A phenylalanine on a strand of ribosome-binding factor A, from Bacteroidota, is the landmark of this site. Around it lie a methionine, small polar strand residues and helices bearing both charged and nonpolar side chains. The binder, a 64-residue miniprotein, meets this surface mainly with its first and third helices. All structures and outcomes here are computed predictions, not experimental measurements.

Target sequence: MESTRQSKISRLLQKDLSEIFQMESRNLFQGKMISVTRVRISPDLGLAKVYLSIFPSDQAESVLKEVKIQTKNLRRLLGNRVGKQLRVVPALSFYVDDSLDYIANIDSLLDK

Starting binder: SPEEDDRNRLYYLIFLSRADKIARESGDIEAVERVYRKYRGKVGKYGGLVEFRYRMLIEYIRAQ

A model of the two together, with the target as the first chain:
Amino acid sequence: MESTRQSKISRLLQKDLSEIFQMESRNLFQGKMISVTRVRISPDLGLAKVYLSIFPSDQAESVLKEVKIQTKNLRRLLGNRVGKQLRVVPALSFYVDDSLDYIANIDSLLDK
Amino acid sequence: SPEEDDRNRLYYLIFLSRADKIARESGDIEAVERVYRKYRGKVGKYGGLVEFRYRMLIEYIRAQ
Repeated sequence: MESTRQSKISRLLQKDLSEIFQMESRNLFQGKMISVTRVRISPDLGLAKVYLSIFPSDQAESVLKEVKIQTKNLRRLLGNRVGKQLRVVPALSFYVDDSLDYIANIDSLLDK
Repeated sequence: SPEEDDRNRLYYLIFLSRADKIARESGDIEAVERVYRKYRGKVGKYGGLVEFRYRMLIEYIRAQ
């Protein structure tokens, strides 16, 4: 279970990585939309598991392959954004998050 | 607060799921806009990401 510090850093990374994917969408991932849905950071803050929603979803595996090819570039861009906030920029690993349909169904329950 | 951030994140994820589904299945621009307007005020710091995704989904639909 994540500590308060891990949770705060996970939220920082989710926001900053989402913005990086937004800025690089046309340059690196033409026509594909990539959002970060969750970040799970290790207790020592050395590794961040990054979960992605990819649109269109039928292209998710090919886009994930390209994201993995870009890992060093993405980590460098992340370091430029968070380097003053984090002593060490975590290593990144990327995964497809295909649970969003389930999450959308939960909305009707939250209205209660 | 952590609870508010988690709720905002959940609404952001709900927006992504519903807007993506509409764009892919029906391409109904007005329905995507209704989902955007429903959630844009509930997502806190994710507002810029929601607006960006909304605009990209509209471009995608118009290009089909």

Each variant makes one replacement in the incumbent, the best design so far, and is compared with it.

## Variant 1: position 24

If arginine 24 to asparagine is introduced into the binder, predicted binding stays about the same. Both side chains reach from the first helix to rest against the target's Phe55, so that contact appears to need neither arginine's length nor its charge. Arg24 stays.

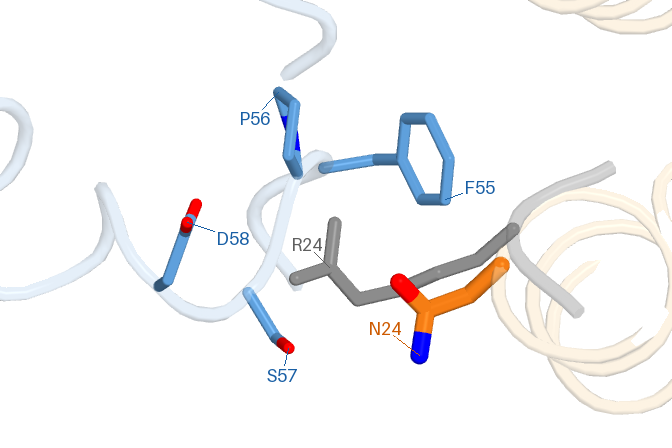
Arginine 24 to asparagine, with the old side chain in gray, the new one in orange, and target residues Phe55, Pro56, Ser57 and Asp58 in blue. In every panel, a dashed line is a polar contact in that particular model; the text goes by what most predictions agree on, which may be fewer bonds.

## Variant 2: position 57

Leucine 57 to tryptophan is predicted to be unfavorable for binding. The leucine, in the third helix, lies against the target's Met33 and Phe55. The variant cannot be placed reliably on the target, so its contacts are unknown, though a double ring may be too bulky here. Leu57 is kept.

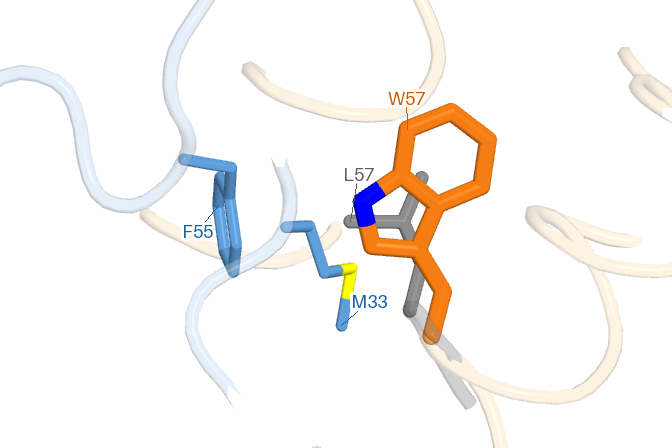
Leucine 57 to tryptophan, beside the target's Met33 and Phe55.

## Variant 3: position 23

Modelled binding strength for the alanine 23 to leucine variant seems lower than for the incumbent. This first-helix position still touches the target's Phe55, but the binder's Leu57 loses that ring, while its Ser17 and Leu49 part from the target's Ala104 and Glu19, respectively. The larger side chain may disturb how both helices sit. Ala23 remains.

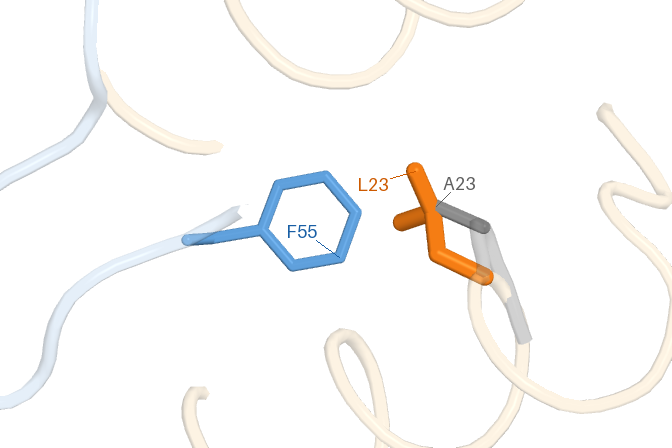
Alanine 23 to leucine, with the target's Phe55.

## Variant 4: position 18

According to the prediction, the arginine 18 to lysine variant binds much like the incumbent. The first-helix arginine lies against the target's Asp107 and forms a salt bridge with it. Lysine keeps the bridge and shifts its packing to the target's Ala104, suggesting that either positive side chain suits this acidic spot. Arg18 stays.

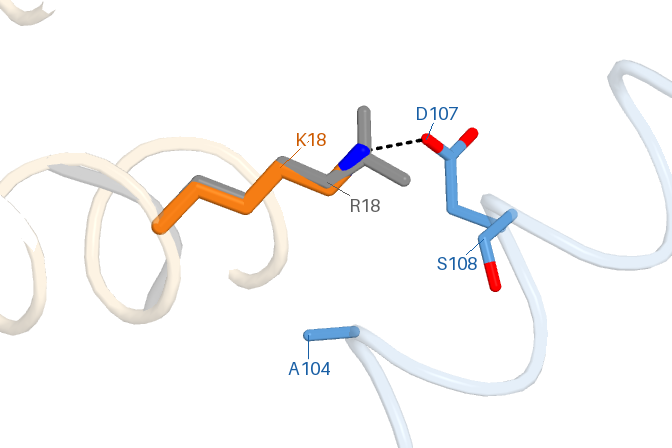
Arginine 18 to lysine, near the target's Ala104, Asp107 and Ser108.

## Variant 5: position 46

If tyrosine 46 is changed to leucine, binding is expected to stay about the same. Either residue, early in the third helix, only grazes the target's Gln14. Elsewhere, the binder's Arg53 gains a hydrogen bond to the target's Ser53, while binder Leu16 and Leu49 lose contact with target Ser35 and Glu19. These shifts may offset one another, and Tyr46 is retained.

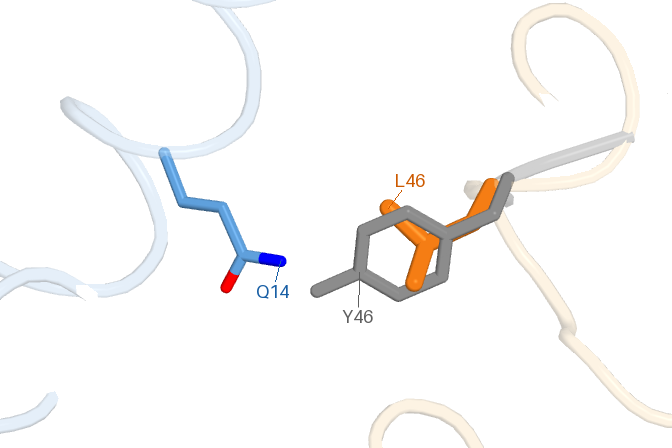
Tyrosine 46 to leucine, with the target's Gln14.

## Variant 6: position 57

Leucine 57 to phenylalanine is computed to be unfavorable for binding. As with tryptophan, no dependable bound arrangement emerges to compare with leucine's fit against the target's Met33 and Phe55. Together, the two results suggest that this space suits a branched aliphatic side chain better than a larger, rigid ring. Leu57 stays.

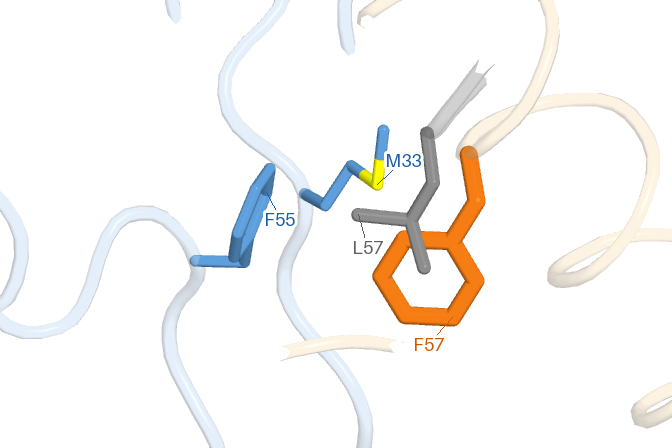
Leucine 57 to phenylalanine, beside the target's Met33 and Phe55.

## Variant 7: position 49

Predicted binding strength for the leucine 49 to glutamine variant is far higher than for the incumbent. The third-helix leucine sits against the target's Ser18 and Glu19, polar residues to which it can offer no side-chain hydrogen bond. Glutamine keeps the Ser18 contact and hydrogen-bonds to the target's Gln22.

The binder's Tyr12 also gains a hydrogen bond to the backbone of target Val36, and binder Lys45 settles against target Arg11 despite their like charges. Matching a polar surface with an amide plausibly drives the gain. This variant becomes the incumbent.

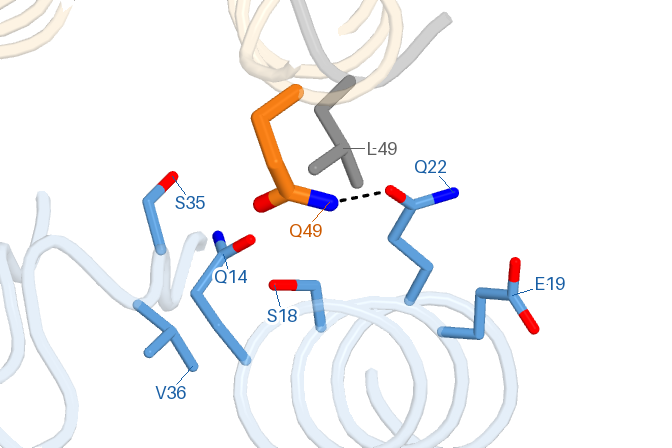
Leucine 49 to glutamine, among target residues including Ser18, Glu19, Gln22 and Val36.

## Variant 8: position 13

The prediction has the leucine 13 to tryptophan variant binding worse than the incumbent. From the first helix, leucine nestles among the target's Thr37, Leu100 and Ile103. Tryptophan keeps these partners, reaches target Arg38 and hydrogen-bonds to the Thr37 backbone. However, the binder's Arg9 loses its own bond to that backbone, and binder Lys45 no longer rests on target Arg11. The ring seems to gain its contacts at the expense of others, and Leu13 stays.

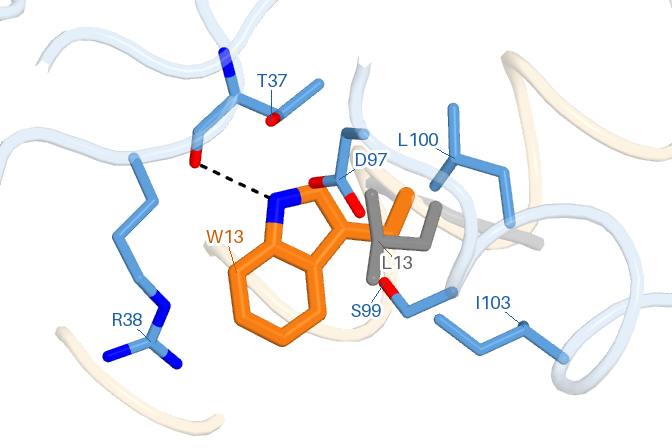
Leucine 13 to tryptophan, among target residues including Thr37, Arg38, Leu100 and Ile103.

## Variant 9: position 60

If tyrosine 60 is changed to tryptophan, predicted binding improves. In the incumbent, this tyrosine near the end of the third helix touches only the target's Phe55. Tryptophan covers the target's Met33 and Pro56 as well, probably burying more of this nonpolar patch under its broader ring. Trp60 is carried forward with Gln49.

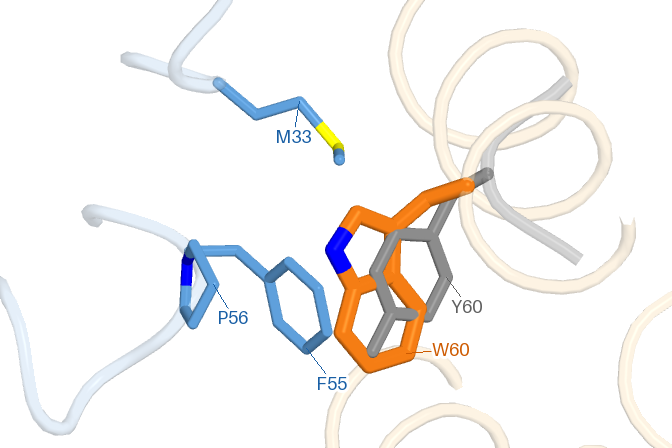
Tyrosine 60 to tryptophan, with the target's Met33, Phe55 and Pro56.

## Variant 10: position 20

Aspartate 20 to leucine is predicted to be strongly unfavorable for binding. Both side chains, in the first helix, meet the target's Phe55, so the local contact does not explain the drop. Elsewhere, the binder's Tyr12, Leu16 and Ala23 lose their respective contacts with target Val36, Ser35 and Phe55, while binder Arg53 gains bonds to the target backbone at Ser18 and Ile34. The aspartate may help hold that arginine, and the surrounding interface, in position. Asp20 is kept.

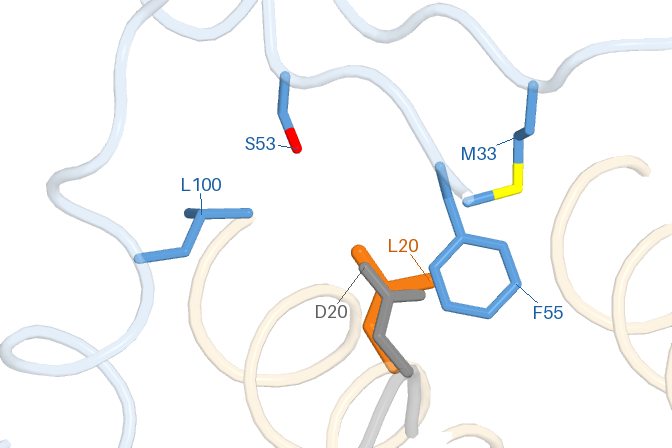
Aspartate 20 to leucine, near the target's Met33, Ser53, Phe55 and Leu100.

## Variant 11: position 53

Computed binding strength for the arginine 53 to alanine variant is far lower than for the incumbent. The third-helix arginine lies along the target's Met33 and hydrogen-bonds to target Ser35 and Ser53, including the latter's backbone. Alanine keeps only the Met33 contact. Binder Tyr12 also loses its bond to target Val36, and binder Trp60 comes away from Met33. Arg53 appears to anchor the binder to these strands, and it stays.

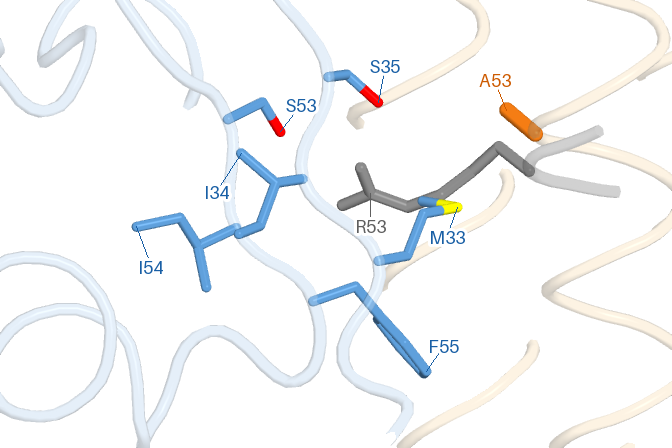
Arginine 53 to alanine, with target residues including Met33, Ser35 and Ser53.

## Variant 12: position 11

According to the prediction, the tyrosine 11 to lysine variant binds about as well as the incumbent. The first-helix tyrosine only brushes the target's Asp107, Leu110 and Asp111. Lysine finds no lasting partner despite those nearby acids, and although binder Arg18 gains packing against Asp107, no clear benefit follows. Tyr11 remains.

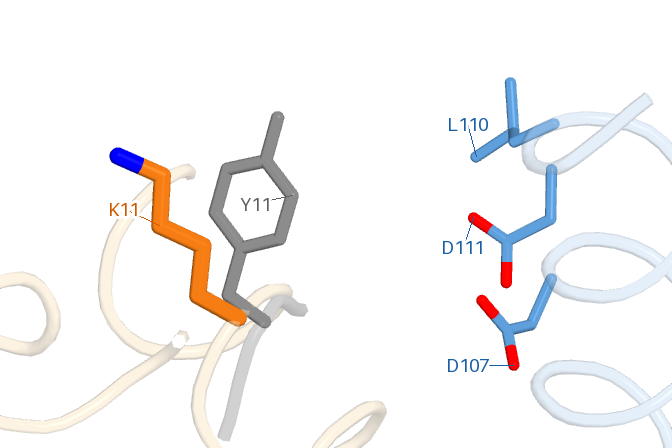
Tyrosine 11 to lysine, near the target's Asp107, Leu110 and Asp111.

## Variant 13: position 23

If alanine 23 is changed to isoleucine, modelled binding weakens. Contact with the target's Phe55 persists, and binder Ser17 and Arg18 even gain packing against target Ala104 and Asp107, so the contacts do not account for the loss. Since leucine also fares worse, a small side chain seems preferable this close to the ring. Ala23 stays.

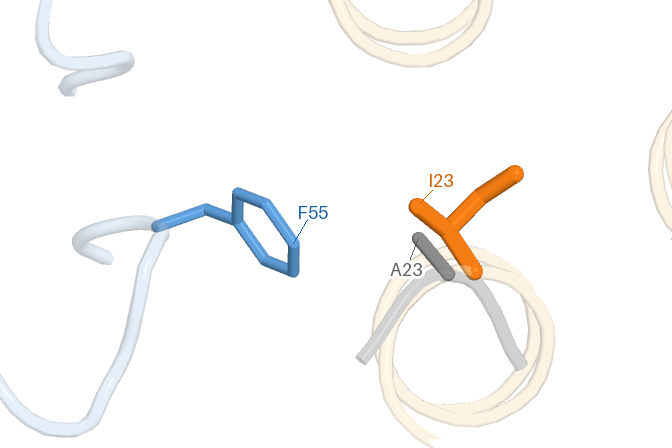
Alanine 23 to isoleucine, with the target's Phe55.

## Variant 14: position 10

Leucine 10 to lysine is predicted to be neutral for binding. The first-helix leucine rests on the target's Ile103 and Leu110, which lysine merely skims. Loosening this nonpolar contact costs little, suggesting that it is peripheral. Leu10 is retained.

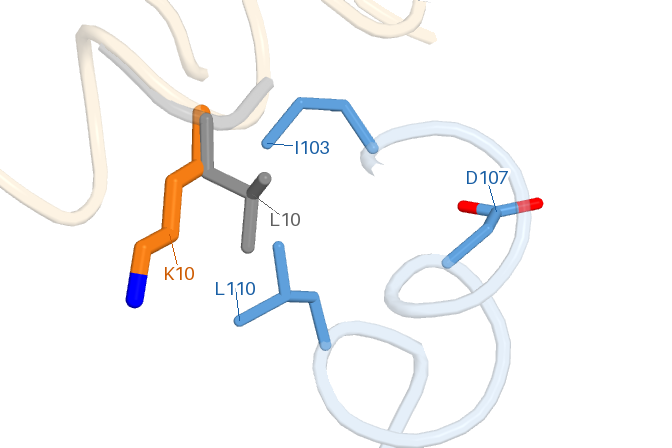
Leucine 10 to lysine, beside the target's Ile103, Asp107 and Leu110.

## Variant 15: position 11

Expected binding strength for the tyrosine 11 to alanine variant seems level with the incumbent's. Alanine gives up the ring's faint contact with the target's Asp107, Leu110 and Asp111 and makes no stable one of its own. Taken with the lysine result, this implies that the position contributes little. Tyr11 stays.

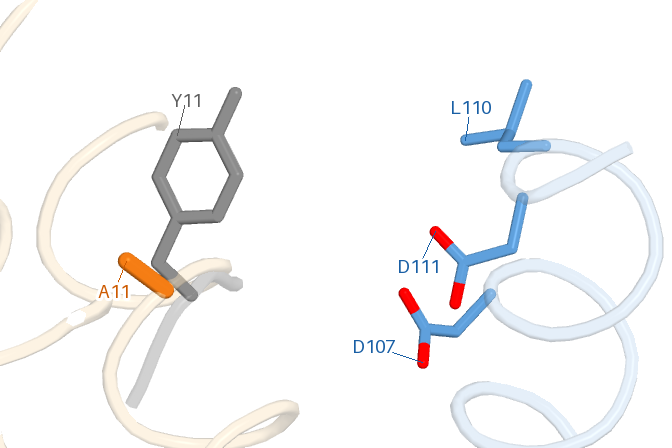
Tyrosine 11 to alanine, near the target's Asp107, Leu110 and Asp111.

## Variant 16: position 52

According to the prediction, the phenylalanine 52 to tryptophan variant binds better than the incumbent. The third-helix phenylalanine leans on the target's Gln22, whereas tryptophan spans both Gln22 and target Met33. Binder Ser17 also gains contact with target Ala104. The larger ring probably helps by bridging a target helix and the nonpolar patch on the strands. Trp52 is adopted.

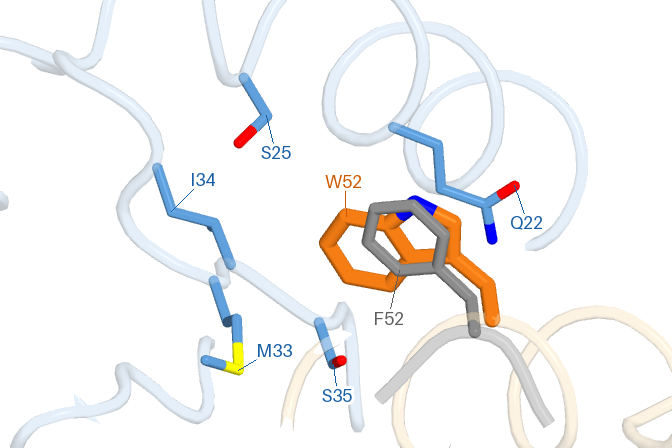
Phenylalanine 52 to tryptophan, among target residues including Gln22, Ser25 and Met33.

## The best design and what the target favors

The best design combines leucine 49 to glutamine, tyrosine 60 to tryptophan and phenylalanine 52 to tryptophan. Its predicted binding is far better than the starting binder's, and its interface is modelled with confidence. In this complex, binder Gln49 hydrogen-bonds to the target's Gln14 and Ser18 rather than Gln22.

Final binder: SPEEDDRNRLYYLIFLSRADKIARESGDIEAVERVYRKYRGKVGKYGGQVEWRYRMLIEWIRAQ

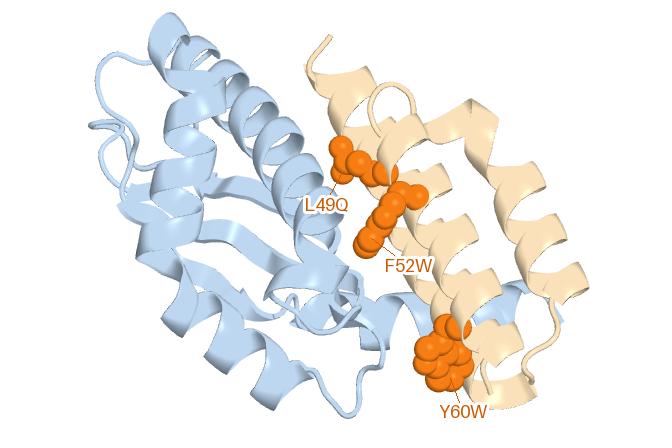
The whole final complex, with the target in pale blue, the binder in pale orange and the side chains that differ from the start as orange spheres.

The predictions favor covering the target's Met33 and Phe55 with side chains sized to each binder position: tryptophan at 52 and 60, leucine at 57 and alanine at 23. Polar residues matter alongside this cover, since the largest effects favor the binder's Gln49 against the polar helix face, Arg53 bonded to the strand serines, and Asp20 beside the target's Phe55. Leucine is preferred to tryptophan at binder position 13, and either arginine or lysine at 18 pairs with the target's Asp107. Binder positions 10, 11, 24 and 46 tolerate the replacements tried.

The predictions argue against aromatic rings at 57, added bulk at 13 or 23, and nonpolar residues at 20, 49 or 53. A larger side chain appears to help where it reaches more of the target's nonpolar surface without displacing the binder's other contacts.